# Nanobody mutations at a helical surface of NT5C

A tryptophan on one of its helices marks the binding site on the target, the 5' nucleotidase, deoxy (pyrimidine), type C protein (NT5C) of an unclassified Paenibacillus. The binder is a nanobody (VHH). Every structure and effect described here is computed, and none rests on binding measurements.

Target sequence: MHIALVDIDNTICQTNEKIYTKVNRIDVDPLSLPQEFFMNNPDVYLDAEPALGAAEKLKEFIEQGNHLFYVTEREAWTKTITEFWFKEHNFPRLPVIYTDDKRRAALRLKATLCIEDDPCELQTLMDLIPALVPAKNYNKSFERRFKDWSSLNLTRVD

Starting nanobody: QVQLVESGGGLVQAGDSLRLSCAASGRTFENDFTGWFRQALGKEREFVAVIFEEDDDTYYTDSVKGRFTISRDNAKNTVYLQMNSLKPEDTAVYYCARLAVEEDEETGKDTAYMYWGQGTQVTVSS

Co-folded model of the target and the binder:
């Protein structure tokens, strides 16, 4: 049984793809965008496409007896559009933790793994708990990367 | 259309209190929040506080927790920010904002917009 912290942006949805459309550039580092960009473009959260197979796999993990929490650096003002997005894309309705300190959240919740794309977050979490990493061009150096949610298996993560 | 008008700003001393008001006129948006954001000179606009219309949940940025309180008066279509124990670092233009979700006529999909007021200056001297 796992207690898993599941990232939202670029993990269960494709936020960067929507950002690239908005700025009409692919050489921008979306991880470096200021919060003001999102305040002016909240539709990037609402309109982000779901990661293929993620909703179904998360439901499968829950049925297997795991406990899941969404954890996000989105600011709390995004709560309503985030919850609407979960409903529109049939994601399991779980507690969402809005925090800029995912390590503290992992310690408080006694998390046993995380699913996270962001290298900066991974650096703070990997000495504490194992990470499963959705494969992206900016996280190629990390281990336990996956391309397909459908093939993901928590029973092999120790 | 929706128009947001802030009021209640001014010059005060450190430790003082102020109450900001955000009055909305025009059509109300369903399932929206109303919130406060602020921008200090030379800095980016930052989130301060939000109140959600559906359930009255409130959230605050860490630097204002315990000092600021957001509240709503639905009869007046007005949202308040009570600011206590003000510090010089609270000096900024305070903006009321409202997130709206609207259907795009062309696609039939919902989209989200942020509507902003004009801002009210708060200056806290030491």
């Amino acid at each position: 049984m796992h207690i898993a912290l599941v990232d939202i942006d670029n993990t269960i949805c494709q936020t960067n793809e929507k950002i690239y459309t908005k700025v009409n550039r692919i050489d921008v580092d979306p991880l470096s965008l200021p919060q003001e960009f999102f305040m002016n473009n909240p539709d990037v959260y609402l309109d982000a496409e779901p990661a293929l197979g993620a909703a179904e796999k998360l439901k499968e993990f829950i049925e297997q007896g795991n406990h899941l929490f969404y954890v996000t650096e989105r600011e709390a003002w995004t709560k309503t559009i985030t919850e609407f997005w979960f409903k529109e894309h049939n994601f399991p309705r779980l507690p969402v933790i809005y925090t800029d300190d995912k390590r503290r959240a992992a310690l408080r919740l006694k998390a046993t793994l995380c699913i996270e794309d962001d290298p900066c977050e991974l650096q703070t979490l990997m000495d504490l708990i194992p990470a499963l990493v959705p494969a992206k061009n900016y996280n190629k150096s990390f281990e336990r990367r996956f391309k397909d949610w459908s093939s993901l298996n928590l029973t092999r993560v120790d | 259309q929706v128009q947001l008008v802030e009021s209640g700003g001014g010059l005060v001393q450190a430790g003082d209190s102020l109450r900001l008001s955000c009055a909305a006129s025009g059509r109300t948006f369903e399932n929206d929040f109303t919130g406060w954001f602020r921008q200090a000179l030379g800095k980016e606009r930052e989130f301060v506080a939000v109140i959600f219309e559906e359930d009255d949940d409130t959230y605050y940025t860490d630097s204002v927790k315990g000092r600021f309180t957001i509240s709503r008066d639905n009869a007046k279509n007005t949202v308040y920010l009570q600011m206590n124990s003000l510090k010089p670092e609270d000096t900024a233009v305070y903006y009321c904002a409202r997130l709206a979700v609207e259907e795009d006529e062309e696609t039939g999909k919902d989209t989200a917009y942020m509507y902003w007021g004009q801002g009210t200056q708060v200056t806290v001297s030491s």

Numbering is sequential along each chain, not an antibody scheme. In the starting model, the binder's Phe33, Phe37, Phe47 and Met114 gather around that tryptophan, target Trp77. CDR2 faces target Lys79, while CDR3 lies over target Pro42, Leu46, Ile81 and Phe84. All mutations are in the nanobody, and each mutant is compared with its parent, the best design so far.

## 1. Phe33 to Leu, Phe52 to Arg

Phe33 in CDR1 rests against target Trp77, and Phe52 in CDR2 against target Lys79 and Thr80. Predicted affinity is much lower, and the parent stays. No reliable pose emerges. Arginine may be repelled by the lysine, although the loss of either ring could also contribute.

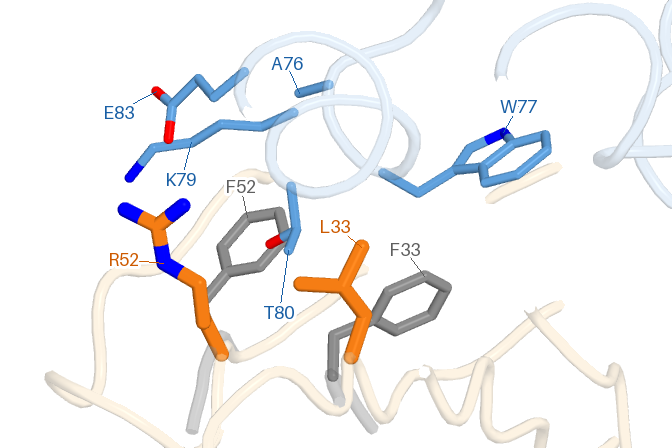
Phe33 to Leu and Phe52 to Arg, overlaid on the parent's pose near target Trp77, Lys79 and Thr80, with old side chains gray, new ones orange and target residues blue. Here and below, any dashes link polar atoms that lie close in one sampled model; the description keeps to bonds found in a majority of the models.

## 2. Met114 to Leu

Met114 in CDR3 touches target Trp77. This single change gives a much lower predicted affinity and is dropped. The binder cannot be placed with confidence; branched leucine may fit beside the indole ring less easily than flexible methionine.

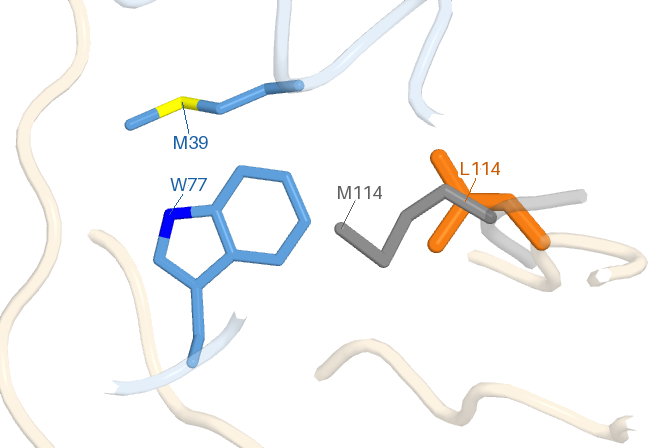
Met114 to Leu, overlaid on the parent's pose near target Met39 and Trp77.

## 3. Leu99 to Trp, Ala112 to Glu

Both CDR3 residues contact target Pro42, with Leu99 also reaching Ile81 and Ala112 reaching Leu46. Predicted affinity falls far below the parent's, so neither mutation is kept. The pose is uncertain. Added bulk and a charge on this nonpolar patch are both plausible causes.

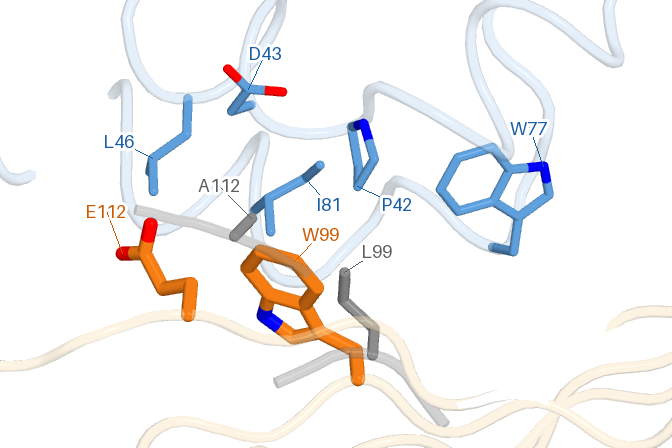
Leu99 to Trp and Ala112 to Glu, overlaid on the parent's pose near target Pro42, Leu46 and Ile81.

## 4. Leu99 to Phe, Lys109 to Asp, Tyr113 to Met

Within CDR3, Leu99 lies on target Pro42 and Ile81, Lys109 has no lasting contact, and Tyr113 grazes Pro42. The mutant is set aside with much lower predicted affinity. It has no dependable pose. A ring may be too large at 99, but the mutations cannot be separated.

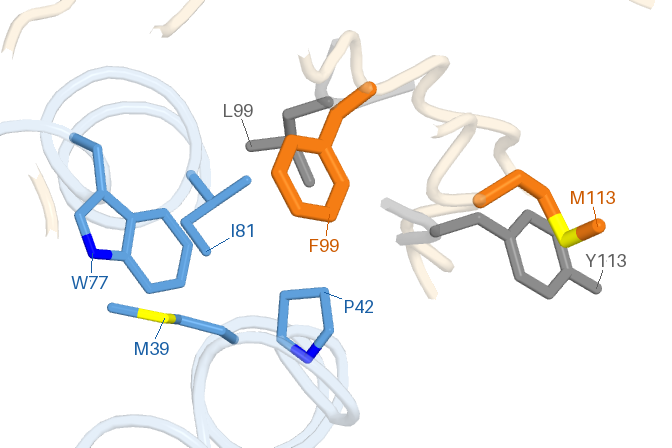
Leu99 to Phe and Tyr113 to Met, overlaid on the parent's pose near target Pro42 and Ile81.

## 5. Ala112 to Asp

Ala112 sits against target Pro42 and Leu46. Predicted affinity is much lower, leaving the parent in place. No convincing pose is found. A larger, charged group probably fits poorly here, especially with target Asp43 nearby.

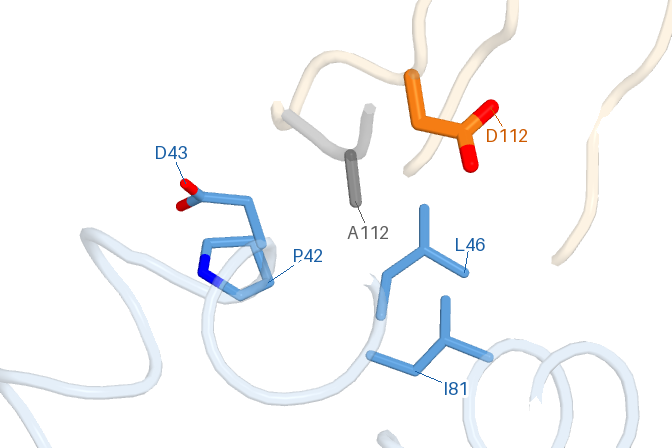
Ala112 to Asp, overlaid on the parent's pose near target Pro42, Asp43 and Leu46.

## 6. Thr34 to Met, Asp110 to Tyr

Thr34 in CDR1 makes no consistent contact. Asp110 in CDR3 touches target Phe84, close to the like charge of target Glu88. Predicted affinity is higher, and this mutant becomes the parent.

Tyr110 lies against Phe84, Met34 stays clear of the target, and framework Arg45 gains packing and a backbone hydrogen bond with target Glu36. Replacing a repelled carboxylate with an aromatic ring is the likelier explanation, though an indirect effect of Met34 remains possible.

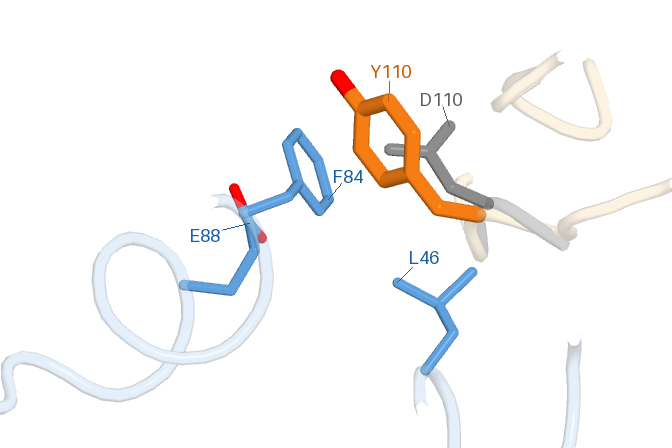
Asp110 to Tyr beside target Leu46, Phe84 and Glu88.

## 7. Phe52 to Leu, Asp57 to Pro, Tyr113 to Asp

Phe52 now spans target Trp77, Lys79 and Thr80, Asp57 in CDR2 forms a salt bridge with Lys79, and Tyr113 brushes target Pro42. With much lower predicted affinity, the mutant is not kept.

Leu52 retains only Lys79, Pro57 loses contact, and Asp113 still brushes Pro42. The binder's Asp55 also loses its salt bridge, and Arg45 its hydrogen bond. The weakened hold around Lys79 probably accounts for much of the loss.

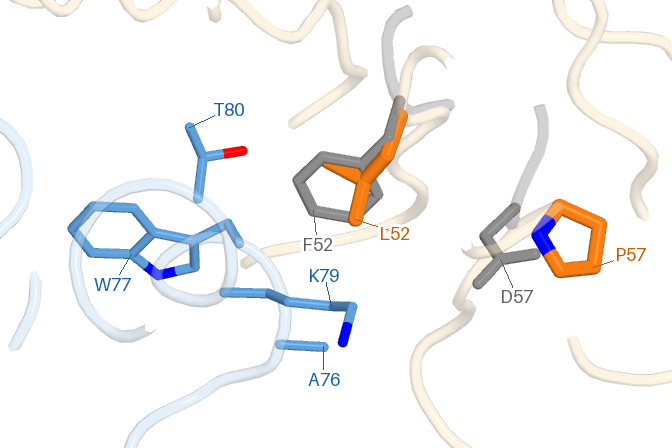
Phe52 to Leu and Asp57 to Pro beside target Trp77, Lys79 and Thr80.

## 8. Asp55 to Trp, Leu99 to Arg

Asp55 in CDR2 pairs with target Lys79, and Leu99 meets target Pro42 and Ile81. Predicted affinity is again far lower, and the parent stands. The model settles on no trustworthy pose. Arginine would bring length and charge into a nonpolar contact, while tryptophan cannot form the salt bridge; either may matter.

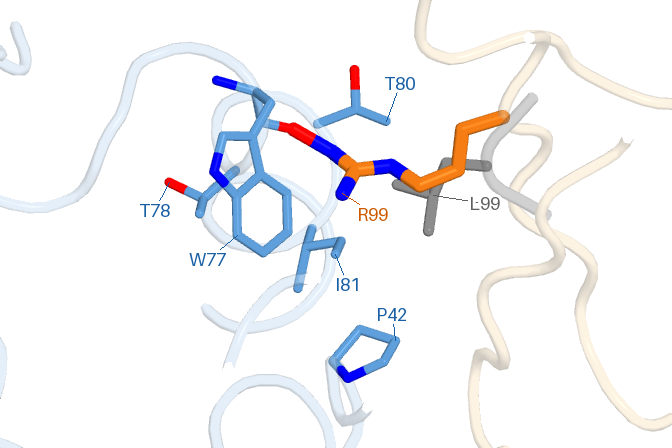
Leu99 to Arg near target Pro42, Trp77 and Ile81.

## 9. Glu102 to Val, Met114 to Leu

Glu102 in CDR3 has no stable contact, while Met114 adjoins target Trp77. Predicted affinity is lower, so both are left as they were.

Val102 makes no contact either. Leu114 touches target Met39 and Trp77, but packing is lost between binder Arg45 and target Glu36, binder Phe52 and target Thr80, and binder Leu99 and target Pro42. Together with mutant 2, this suggests that leucine disturbs the surrounding fit.

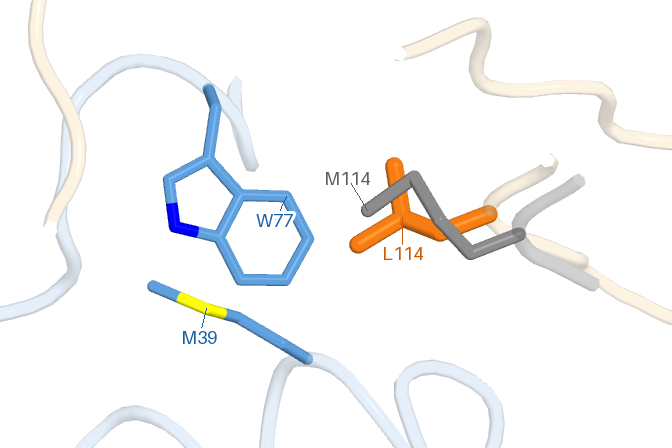
Met114 to Leu beside target Met39 and Trp77.

## 10. Val101 to Ile

Val101 in CDR3 contacts target Phe84. The mutation yields higher predicted affinity and is carried forward. Ile101 reaches target Thr80 and Ile81 as well as Phe84, and binder Leu99 gains contact with Thr80. The extra carbon appears to fill spare room along the helix while preserving valine's branching.

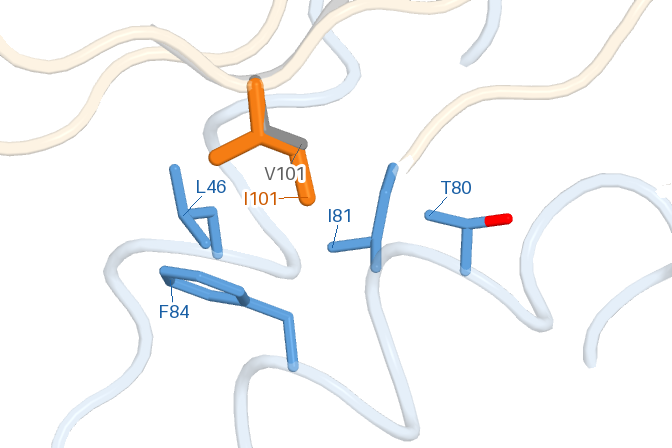
Val101 to Ile beside target Thr80, Ile81 and Phe84.

## 11. Met34 to Ile, Phe52 to Asn, Tyr110 to Glu

Met34 is out of contact, Phe52 leans on target Trp77 and Lys79, and Tyr110 on target Phe84 and Glu88. Predicted affinity is much lower, and the parent is retained.

The binder shifts. Asn52 hydrogen-bonds to the backbone of target Arg93, while Glu110 pairs with Lys79 and hydrogen-bonds to the backbone of target Tyr98. Ile34 remains out of contact. Binder Asp55 and Asp57 lose their salt bridges, and Glu44 leaves target Pro34. The new polar contacts seem a poor substitute for the aromatic packing and original charge pairs.

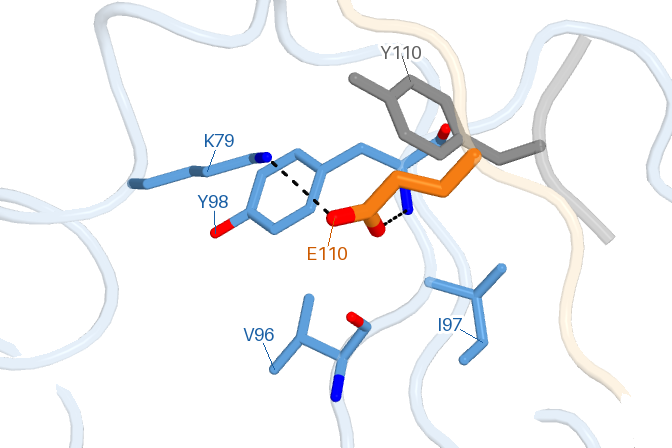
Tyr110 to Glu near target Lys79 and Tyr98, with the parent overlaid on the mutant's pose.

## 12. Asp32 to Lys

Asp32 in CDR1 only skims target Thr80. Predicted affinity is essentially unchanged, and the parent stays. Lys32 has no persistent contact, so charge at this peripheral position seems to matter little.

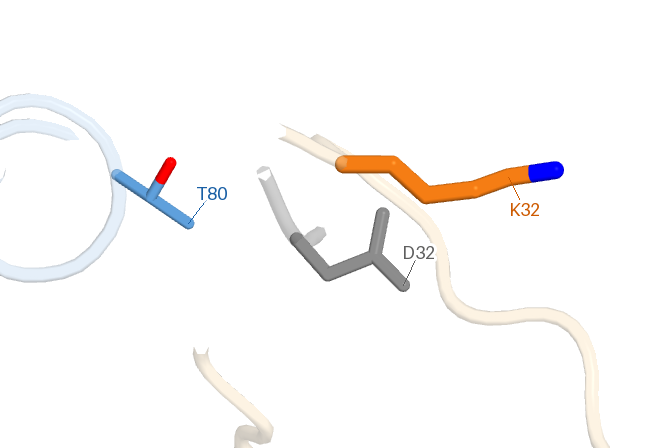
Asp32 to Lys near target Thr80.

## 13. Asp32 to Lys, Asp55 to Glu, Tyr113 to Val

Asp32 and Tyr113 lightly touch target Thr80 and Pro42, respectively, and Asp55 forms a salt bridge with target Lys79. Predicted affinity is higher, making this the new parent.

None of the new residues holds a steady contact. Elsewhere, binder Phe47, Val50 and Tyr59 gain packing on target Glu75, Ala76 and Tyr98, respectively, while Phe52 leaves target Trp77 and Leu99 leaves Pro42 and Thr80. Lys32 alone was neutral, which points to the other mutations or the combination, but the contacts offer no clear explanation.

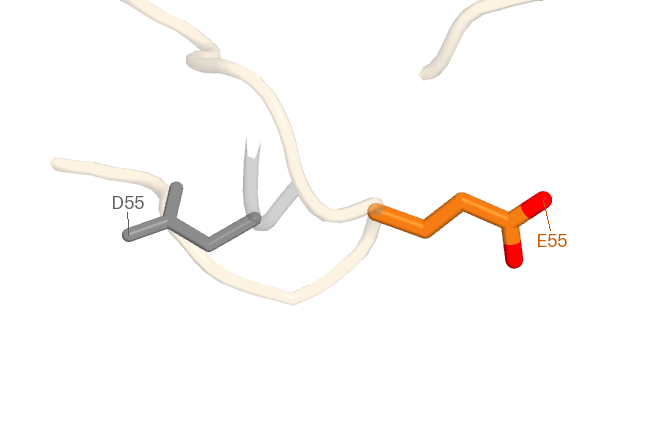
Asp55 to Glu, with the parent overlaid on the mutant's pose and no target residue close enough to draw.

## 14. Ala112 to Val

Ala112 now nestles against target Pro42 and Ile81, and its backbone hydrogen-bonds to target Asp43. The mutant has much lower predicted affinity and is discarded.

Val112 touches only target Leu46. Binder Lys32, Phe52 and Leu99 pick up contacts, but Asp57 loses its salt bridge, and Phe47 and Val50 lose target Glu75 and Ala76. Since valine, aspartate and glutamate all accompany large losses, size is probably limiting here, whatever the charge.

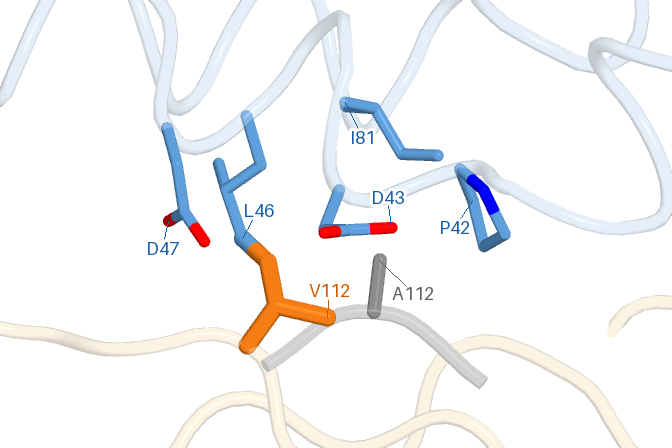
Ala112 to Val beside target Pro42, Asp43, Leu46 and Ile81.

## 15. Lys32 to Asp, Phe52 to Leu, Ile101 to Val

Lys32 is clear of the target, Phe52 lies along target Lys79, and Ile101 covers target Thr80 and Phe84. Predicted affinity is far lower, and the parent holds.

Asp32 skims Thr80, Leu52 loses contact, and Val101 keeps only Phe84. The binder's Asp57 salt bridge and Ala112 hydrogen bond disappear, as does Tyr59's contact with target Tyr98, despite gains at Phe47 and Leu99. Undoing the favorable isoleucine likely costs something, and losing the ring at 52 may add to it.

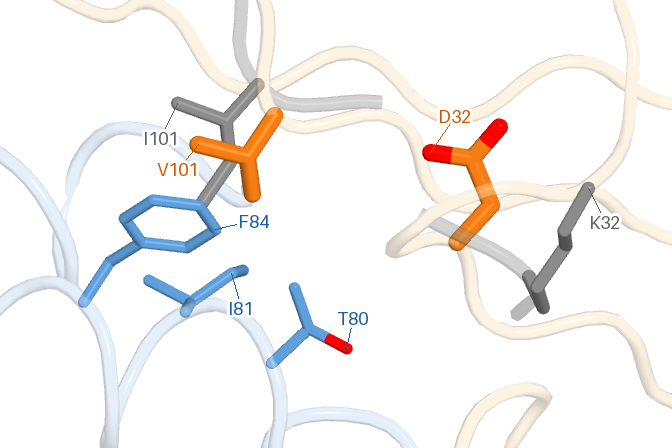
Ile101 to Val and Lys32 to Asp near target Thr80, Ile81 and Phe84.

## 16. Phe33 to Ser, Tyr59 to Phe

Phe33 touches target Trp77. Tyr59 in CDR2 contacts target Ala76, Lys79 and Tyr98, and hydrogen-bonds to Lys79. Predicted affinity is about the same, so the parent remains.

Ser33 merely grazes target Thr80, while Phe59 keeps the packing without the hydrogen bond. The ring at 33 and the hydroxyl at 59 both appear dispensable, which makes Arg52 the likelier cause of the loss in mutant 1.

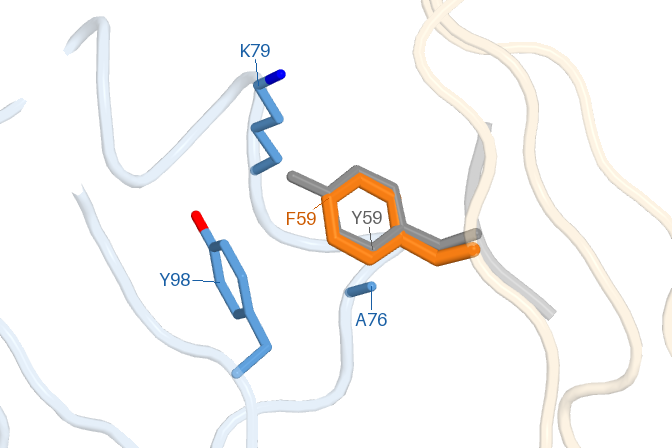
Tyr59 to Phe beside target Ala76, Lys79 and Tyr98.

## The final design and what the target favors

Mutant 13 is the best design, with a confidently modelled interface and much higher predicted affinity than the start. It carries Lys32, Met34, Glu55, Ile101, Tyr110 and Val113.

Final nanobody: QVQLVESGGGLVQAGDSLRLSCAASGRTFENKFMGWFRQALGKEREFVAVIFEEEDDTYYTDSVKGRFTISRDNAKNTVYLQMNSLKPEDTAVYYCARLAIEEDEETGKYTAVMYWGQGTQVTVSS

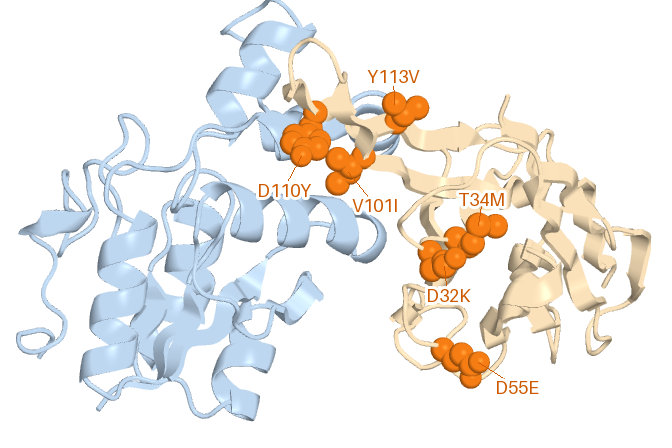
The final complex, with the target pale blue, the binder pale orange and side chains that differ from the start as orange spheres.

The predictions favor a largely nonpolar binding face. Binder Phe37, Phe47, Val50, Met114 and Trp116 cover target Trp77 and Met39, with methionine preferred to leucine at 114. Target Thr80, Ile81 and Phe84 suit the binder's Leu99, Ile101 and Tyr110. Of these, only isoleucine's benefit is isolated by a single mutation. Binder position 112 favors a residue as small as alanine, whose backbone can reach target Asp43.

Around target Lys79, the models favor aromatic rings at binder positions 52 and 59 and a salt bridge from Asp57. The salt bridge from position 55 can be spared, and positions 32 and 33 appear tolerant. The changes to avoid are enlargement at 112 and, on the evidence of combined mutations, bulk or charge at 99, an acid at 110, and loss of Phe52 or Asp57.